The target is shikimate kinase from Enterococcus, an enzyme of the pathway that leads to aromatic amino acids.

Its sequence is: MSILLIGFMGAGKSTVGRLLAEQLAKPFRDLDQLVEEMTQKTIPQLFEEGEAVFREAETKALMAALGKDQVIACGGGIILKEANQALLQAHPQVVYLKGQPDALFRRIQKDEANVRPLATEKTVAEMQEILSPRLPLYQSAASIEVETTGKAPQEIVQEIVERLEL

The starting design is a 79-residue minibinder: RDELLERVFDSFKEVFGLSDEEFDRRFDPEKVRKFERAVEELGVSEELLEKLADPEFFRRFYKSGALKINFPDFMEGFQ

Computed backbone of the complex, before any changes:
Amino acid sequence: MSILLIGFMGAGKSTVGRLLAEQLAKPFRDLDQLVEEMTQKTIPQLFEEGEAVFREAETKALMAALGKDQVIACGGGIILKEANQALLQAHPQVVYLKGQPDALFRRIQKDEANVRPLATEKTVAEMQEILSPRLPLYQSAASIEVETTGKAPQEIVQEIVERLEL
Amino acid sequence: RDELLERVFDSFKEVFGLSDEEFDRRFDPEKVRKFERAVEELGVSEELLEKLADPEFFRRFYKSGALKINFPDFMEGFQ
């Protein structure tokens, strides 16, 4: 049965997902990459055609991936489409990787090739405005919620393993 | 594949308490073909169909709204 990781950008879904997959001896799957493989288009190309076009492709990728025994890192906006939310709510192993907004912003800044200005109160507030309406959607979709702020990826993986009884 | 889909419909019958006759009356061959078409169009994996063949998972799929939202033509008129 799949283990799905959801959460906002910067939450560590890929890092935690790869480590979790390695520990469980399961494949790791990035859902956005699967969308690109299935459509033969990049994510930006799909959004240029329309957000709805991307979201429909995302639902198809989720349908293709859900039944397989793997760890899946989902895009941060997966919970925005009702069809995706319903699929996640049906699934018993959905992990919300929750981070505090300022911690998420700092991780995004460190991960980019070009250094952006350090987090300002305005920039972090802008991220919180995007995150706030998503929080109840992540919580409704998730089986468990794991706080990531202040934890190493291995600590997060161990918490997931214990709480899902893997 | 046809055997797997039959098992999925067995889960449907079990979850809703339908006899074979009641299912056949409400879900005629045209509705069954609509389900099959949606499976193809949505890219539903055989692994996911195997999960739906389990009545416990099928019930979750129905309760979450996933069945109605993703298979609306199949579920039309059934409440």

The site spans two target helices and the neighboring loops. M63, A64, A83, A86, L87 and A90 give the helices a largely nonpolar face, while the loops contribute M1, G67, K68, H91 and P92. The binder meets this surface with its third through sixth helices. All structures and binding outcomes here come from computational prediction, not from measurement. Each variant is made from the best design so far, the incumbent, and compared with it.

What does R60->I do in the binder's fifth helix? It ranks far lower than the starting design. The arginine hydrogen-bonds to the backbone of target A90 and lies against A90 and P92, whereas the variant cannot be placed reliably on the target. Isoleucine is shorter and has no side-chain donor, so the lost reach and hydrogen bond may explain the drop.

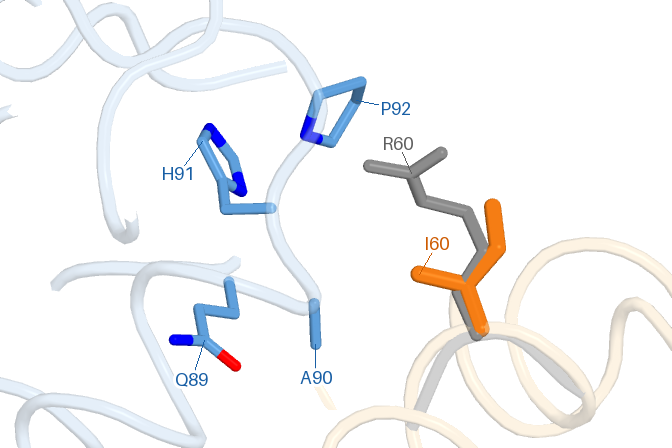
R60->I near target Q89, A90, H91 and P92, with the variant laid onto the earlier pose, the old side chain gray, the new one orange and target residues blue. Here and below, any dashes link polar atoms that lie close in one sampled model; the text counts only contacts that most of the models share.

How does N70->L fare in the sixth helix? It ranks higher and becomes the incumbent. The asparagine touches target M63; the leucine keeps that contact and also reaches target L87, although binder A66 loses its own contact with L87. A hydrocarbon side chain probably suits this greasy patch better than an amide, which pays a price for leaving water.

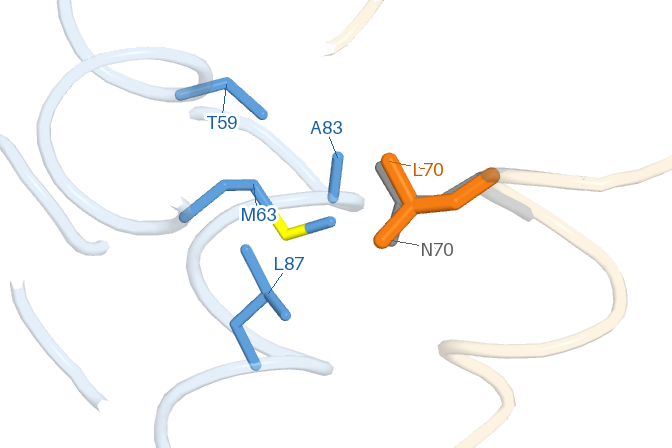
N70->L with target T59, M63, A83 and L87.

With L70 carried forward, what comes of G43->M + E47->W, in a binder loop and the fourth helix? The pair is predicted to bind far worse. In the incumbent, G43 only grazes target M63 and A64, while E47 rests against target G67 and K68 and forms a salt bridge with the lysine. The variant has no dependable placement. Lost charge, added bulk or reduced loop flexibility could each be responsible.

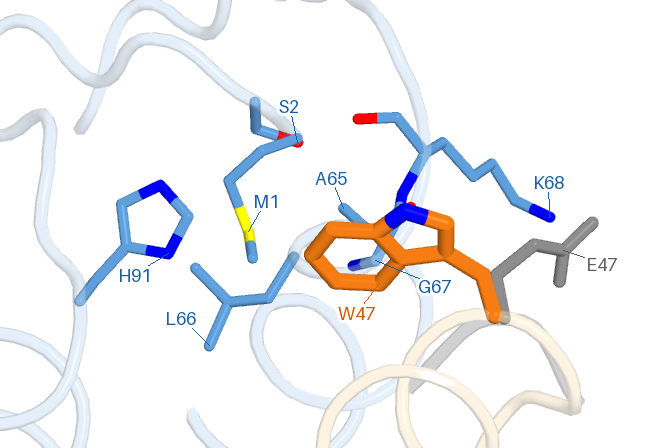
E47->W laid onto the earlier pose, with target residues including M1, L66, G67 and K68.

What about V44->I + F61->H, in that loop and the fifth helix? This variant ranks far lower. Binder V44 contacts target M63 and F61 contacts target L87, but where their replacements sit is uncertain. Histidine may be too polar beside a leucine, or isoleucine may crowd the loop; the pair does not separate these possibilities.

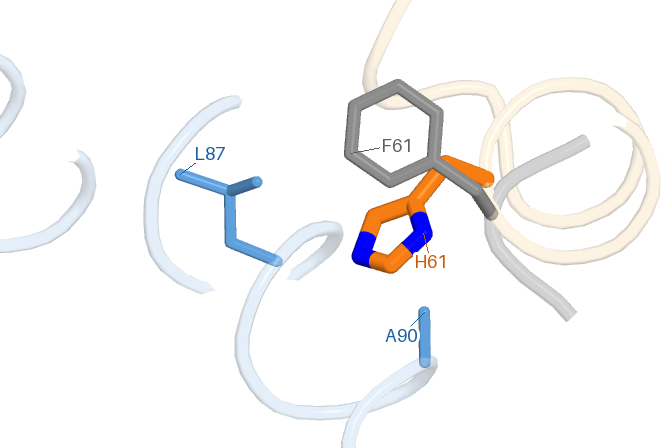
F61->H with target L87 and A90.

Where does E47->L rank, as a single substitution in the fourth helix? Far lower than the incumbent. The glutamate's contacts with target G67 and K68 disappear, salt bridge included, and the binder adopts a different pose in which the leucine meets target P92. This suggests that the acidic side chain helps set the binder's position on the site.

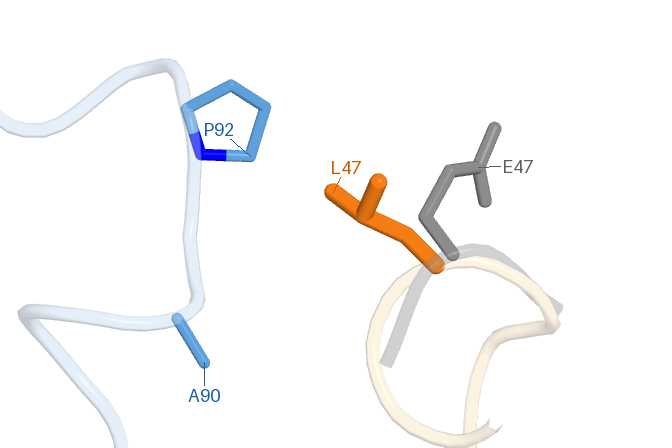
E47->L near target A90 and P92, with the old binder laid onto the new pose.

How does E47->M + A66->S, in the fourth and sixth helices, compare? Predicted binding is much worse. The incumbent pairs E47 with target K68 and sets A66 against target A86, while the variant finds no convincing arrangement. Methionine is flexible but cannot make a salt bridge, which fits the leucine result, though serine's hydroxyl at a nonpolar contact may also contribute.

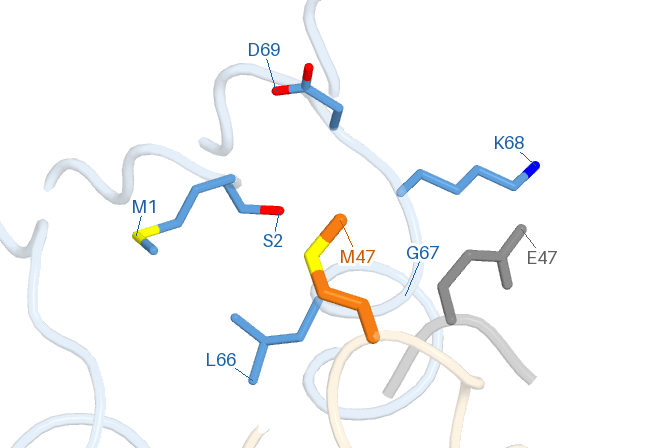
E47->M with target M1, S2, L66, G67, K68 and D69.

What follows from L42->N + F57->R, in the third and fifth helices? The design ranks far lower. Binder L42 leans on target M63 and F57 on target M1, and after the substitutions no trustworthy complex emerges. Both changes put a polar group where a hydrophobic one meets a methionine, so either could be costly.

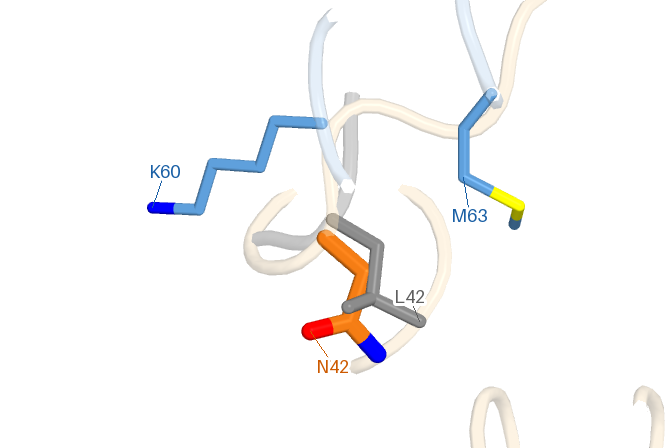
L42->N laid onto the earlier pose, beside target K60 and M63.

What is the effect of S64->M in the fifth helix? It is predicted to bind far worse. The serine nestles among target A86, Q89 and A90 and hydrogen-bonds to the backbone of A86. With methionine, the binder's position is unresolved. The longer side chain cannot supply that bond and may not fit so close to the target helix.

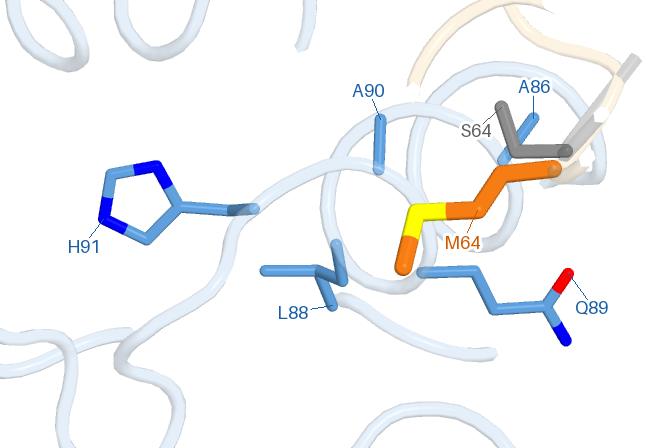
S64->M laid onto the earlier pose, with target A86, L88, Q89, A90 and H91.

And S64->G, at the same position? It too ranks far lower. Again there is no reliable pose in place of the serine's fit against target A86, Q89 and A90. Glycine cannot crowd anything, so bulk alone does not account for both results. The missing hydroxyl is the likely common cause, although glycine may also loosen the binder's helix.

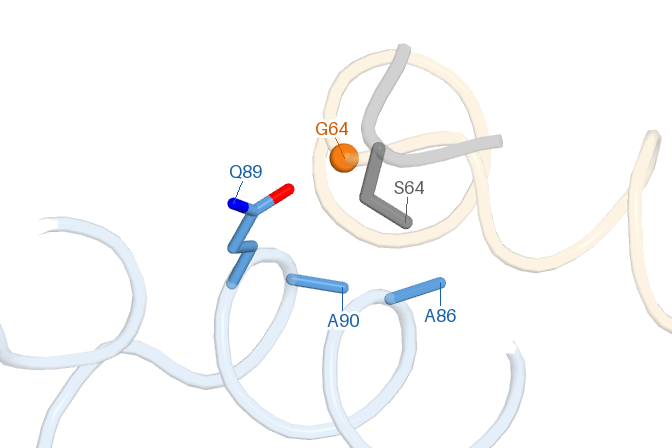
S64->G with target A86, Q89 and A90.

What comes of K51->S + F57->Y, in the fourth and fifth helices? The variant ranks far higher and becomes the incumbent, with both substitutions joining L70. Binder K51 lies against target M1, whereas the serine just brushes target G67. The tyrosine keeps the phenylalanine's contact with M1, adds target P92 and hydrogen-bonds to target H91. Elsewhere, binder R60 gains a hydrogen bond to the backbone of target Q89, and binder F61 reaches target A90.

Tyrosine plausibly helps by preserving the ring while offering a hydroxyl to a polar neighbor. Shortening the lysine may also let the helices settle, and neither substitution is tested alone, so the gain belongs to the pair.

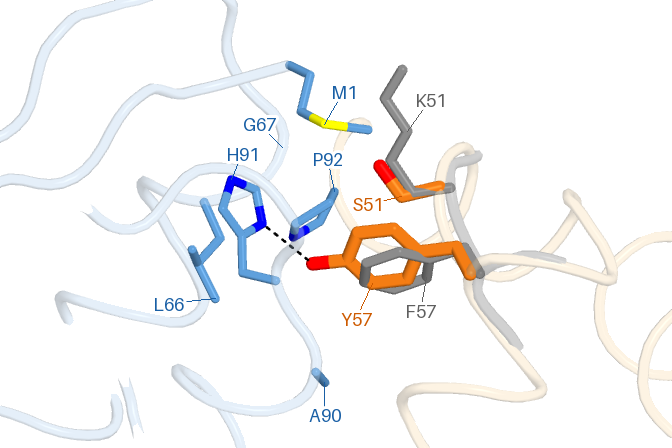
K51->S + F57->Y with target M1, L66, G67, A90, H91 and P92.

How does L42->I fare in the third helix? It is predicted to bind worse than the new incumbent. Leucine and isoleucine both touch target M63, so the contacts do not explain the difference. Isoleucine branches closer to the backbone, which might suit the helix or the local fit less well.

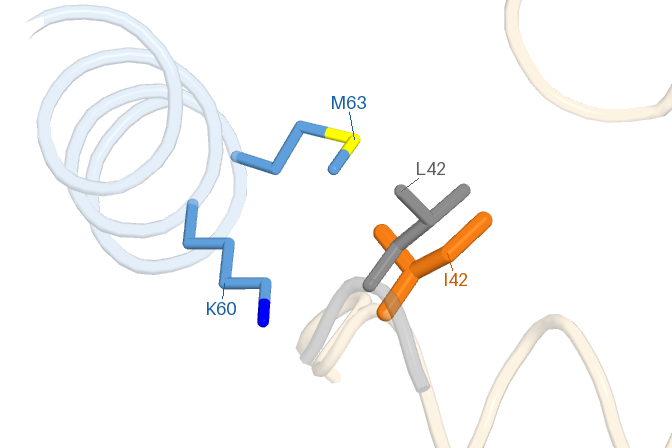
L42->I with target K60 and M63.

Where does L42->A + R60->V, in the third and fifth helices, leave the design? It ranks far lower. In the incumbent, L42 meets target M63, and R60 hydrogen-bonds to the target backbone at Q89, A90 and H91 while touching A90 and P92. The variant cannot be positioned with any certainty. Valine's side chain cannot form those bonds, echoing R60->I, but alanine's shorter reach toward M63 could matter as well.

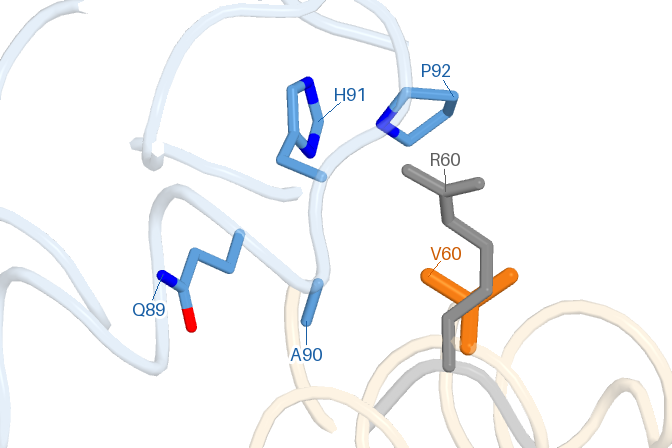
R60->V laid onto the earlier pose, with target Q89, A90, H91 and P92.

What does E47->R do in the fourth helix? Predicted binding becomes far worse. The glutamate contacts target G67 and K68, while the arginine retains only G67. A positive charge is probably unwelcome beside the lysine. In this incumbent E47 shows no direct salt bridge, so the preference may reflect general charge complementarity and fit more than one fixed bond.

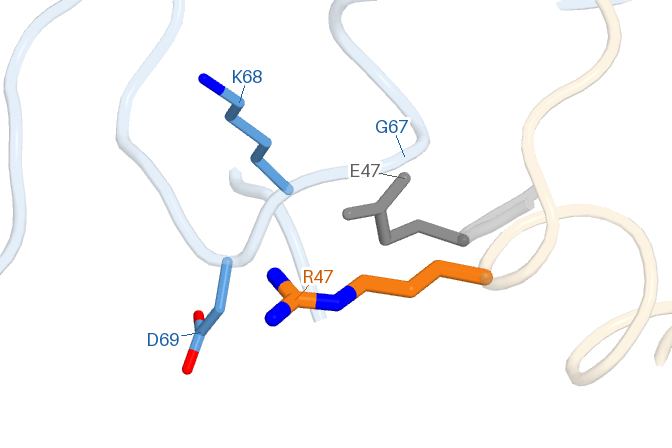
E47->R with target G67, K68 and D69.

How does Y57->T + I69->D, in the fifth and sixth helices, turn out? It ranks much lower. Binder Y57 engages target M1, H91 and P92, and I69 sits against target E82 and A83; the variant yields no credible placement. Threonine is probably too short to stand in for the ring, and aspartate may be repelled by E82. Their separate effects remain unknown.

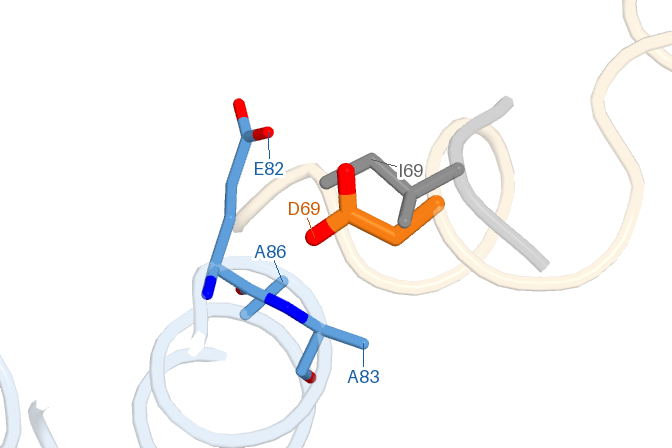
I69->D laid onto the earlier pose, with target E82, A83 and A86.

What about I69->M by itself? It ranks about the same, and the incumbent stays. Methionine keeps the isoleucine's contacts with target E82 and A83 and extends to A86, while binder S45 gains a backbone-to-backbone hydrogen bond with target M63. The position seems to accept either nonpolar shape, and added contacts need not improve a ranking.

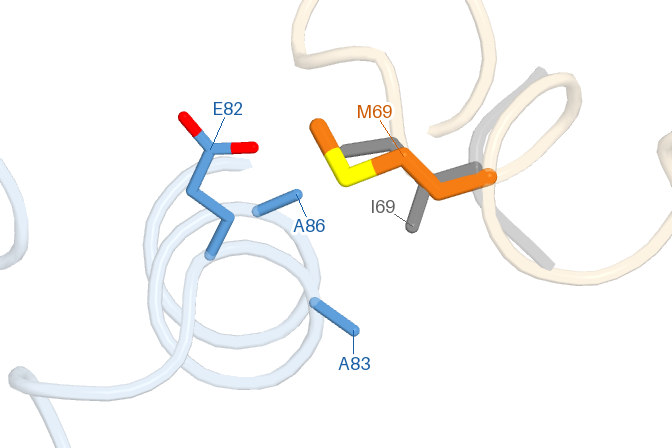
I69->M with target E82, A83 and A86.

What happens with L42->E + E47->W, in the third and fourth helices? The variant is predicted to bind far worse. The incumbent holds L42 against target M63 and E47 against target G67 and K68, but no dependable pose remains after the change. A charge facing methionine and a bulky neutral ring beside lysine are both plausible causes.

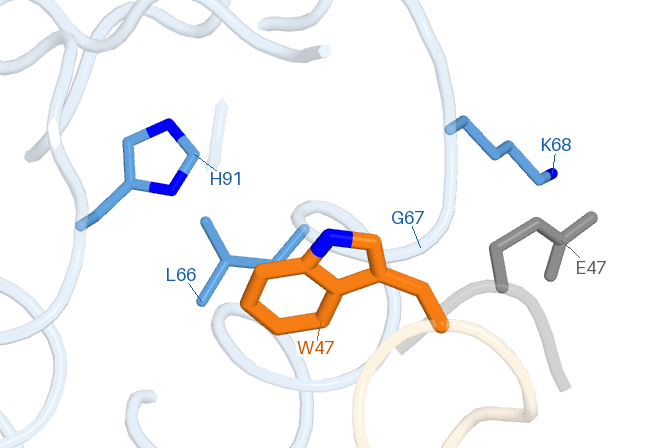
E47->W with target L66, G67, K68 and H91.

The best design overall carries K51->S + F57->Y + N70->L. It ranks far higher than the start, and its interface is predicted with confidence.

Its sequence is: RDELLERVFDSFKEVFGLSDEEFDRRFDPEKVRKFERAVEELGVSEELLESLADPEYFRRFYKSGALKILFPDFMEGFQ

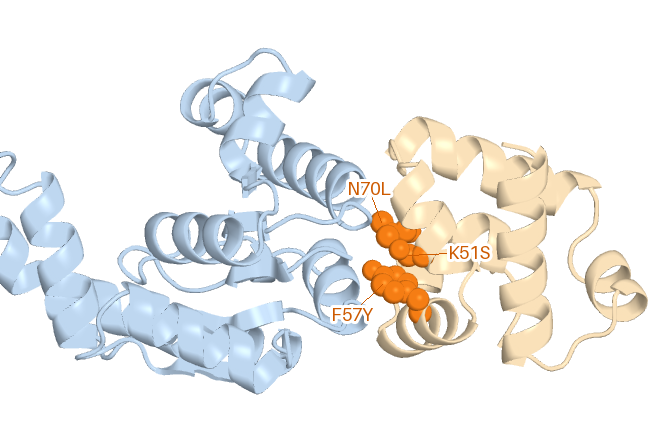
The whole final complex, with the target pale blue, the binder pale orange and the side chains that differ from the start as orange spheres.

For this target, the predictions favor a binder that covers the nonpolar patch at M63 and L87 with hydrophobic side chains. Binder L42, L48, F61 and L70 do that job, with leucine preferred to isoleucine at 42 and to asparagine at 70. Binder position 69, over target E82 and A83, takes isoleucine or methionine about equally well.

Around that patch, the predictions favor particular polar groups on the binder: arginine at 60 to reach the target backbone from Q89 to H91, serine at 64 to bond with the backbone of target A86, and glutamate at 47 beside target K68. Tyrosine at 57, against target M1, H91 and P92, is favored in combination with serine at 51.

The clearest things to avoid, judging by single substitutions, are a nonpolar or positive side chain at binder position 47, a short hydrophobic one at 60, and loss of the hydroxyl at 64. Paired substitutions also argue, less directly, against polar or very small residues at 42, giving up the ring at 57, histidine at 61 and a negative charge at 69.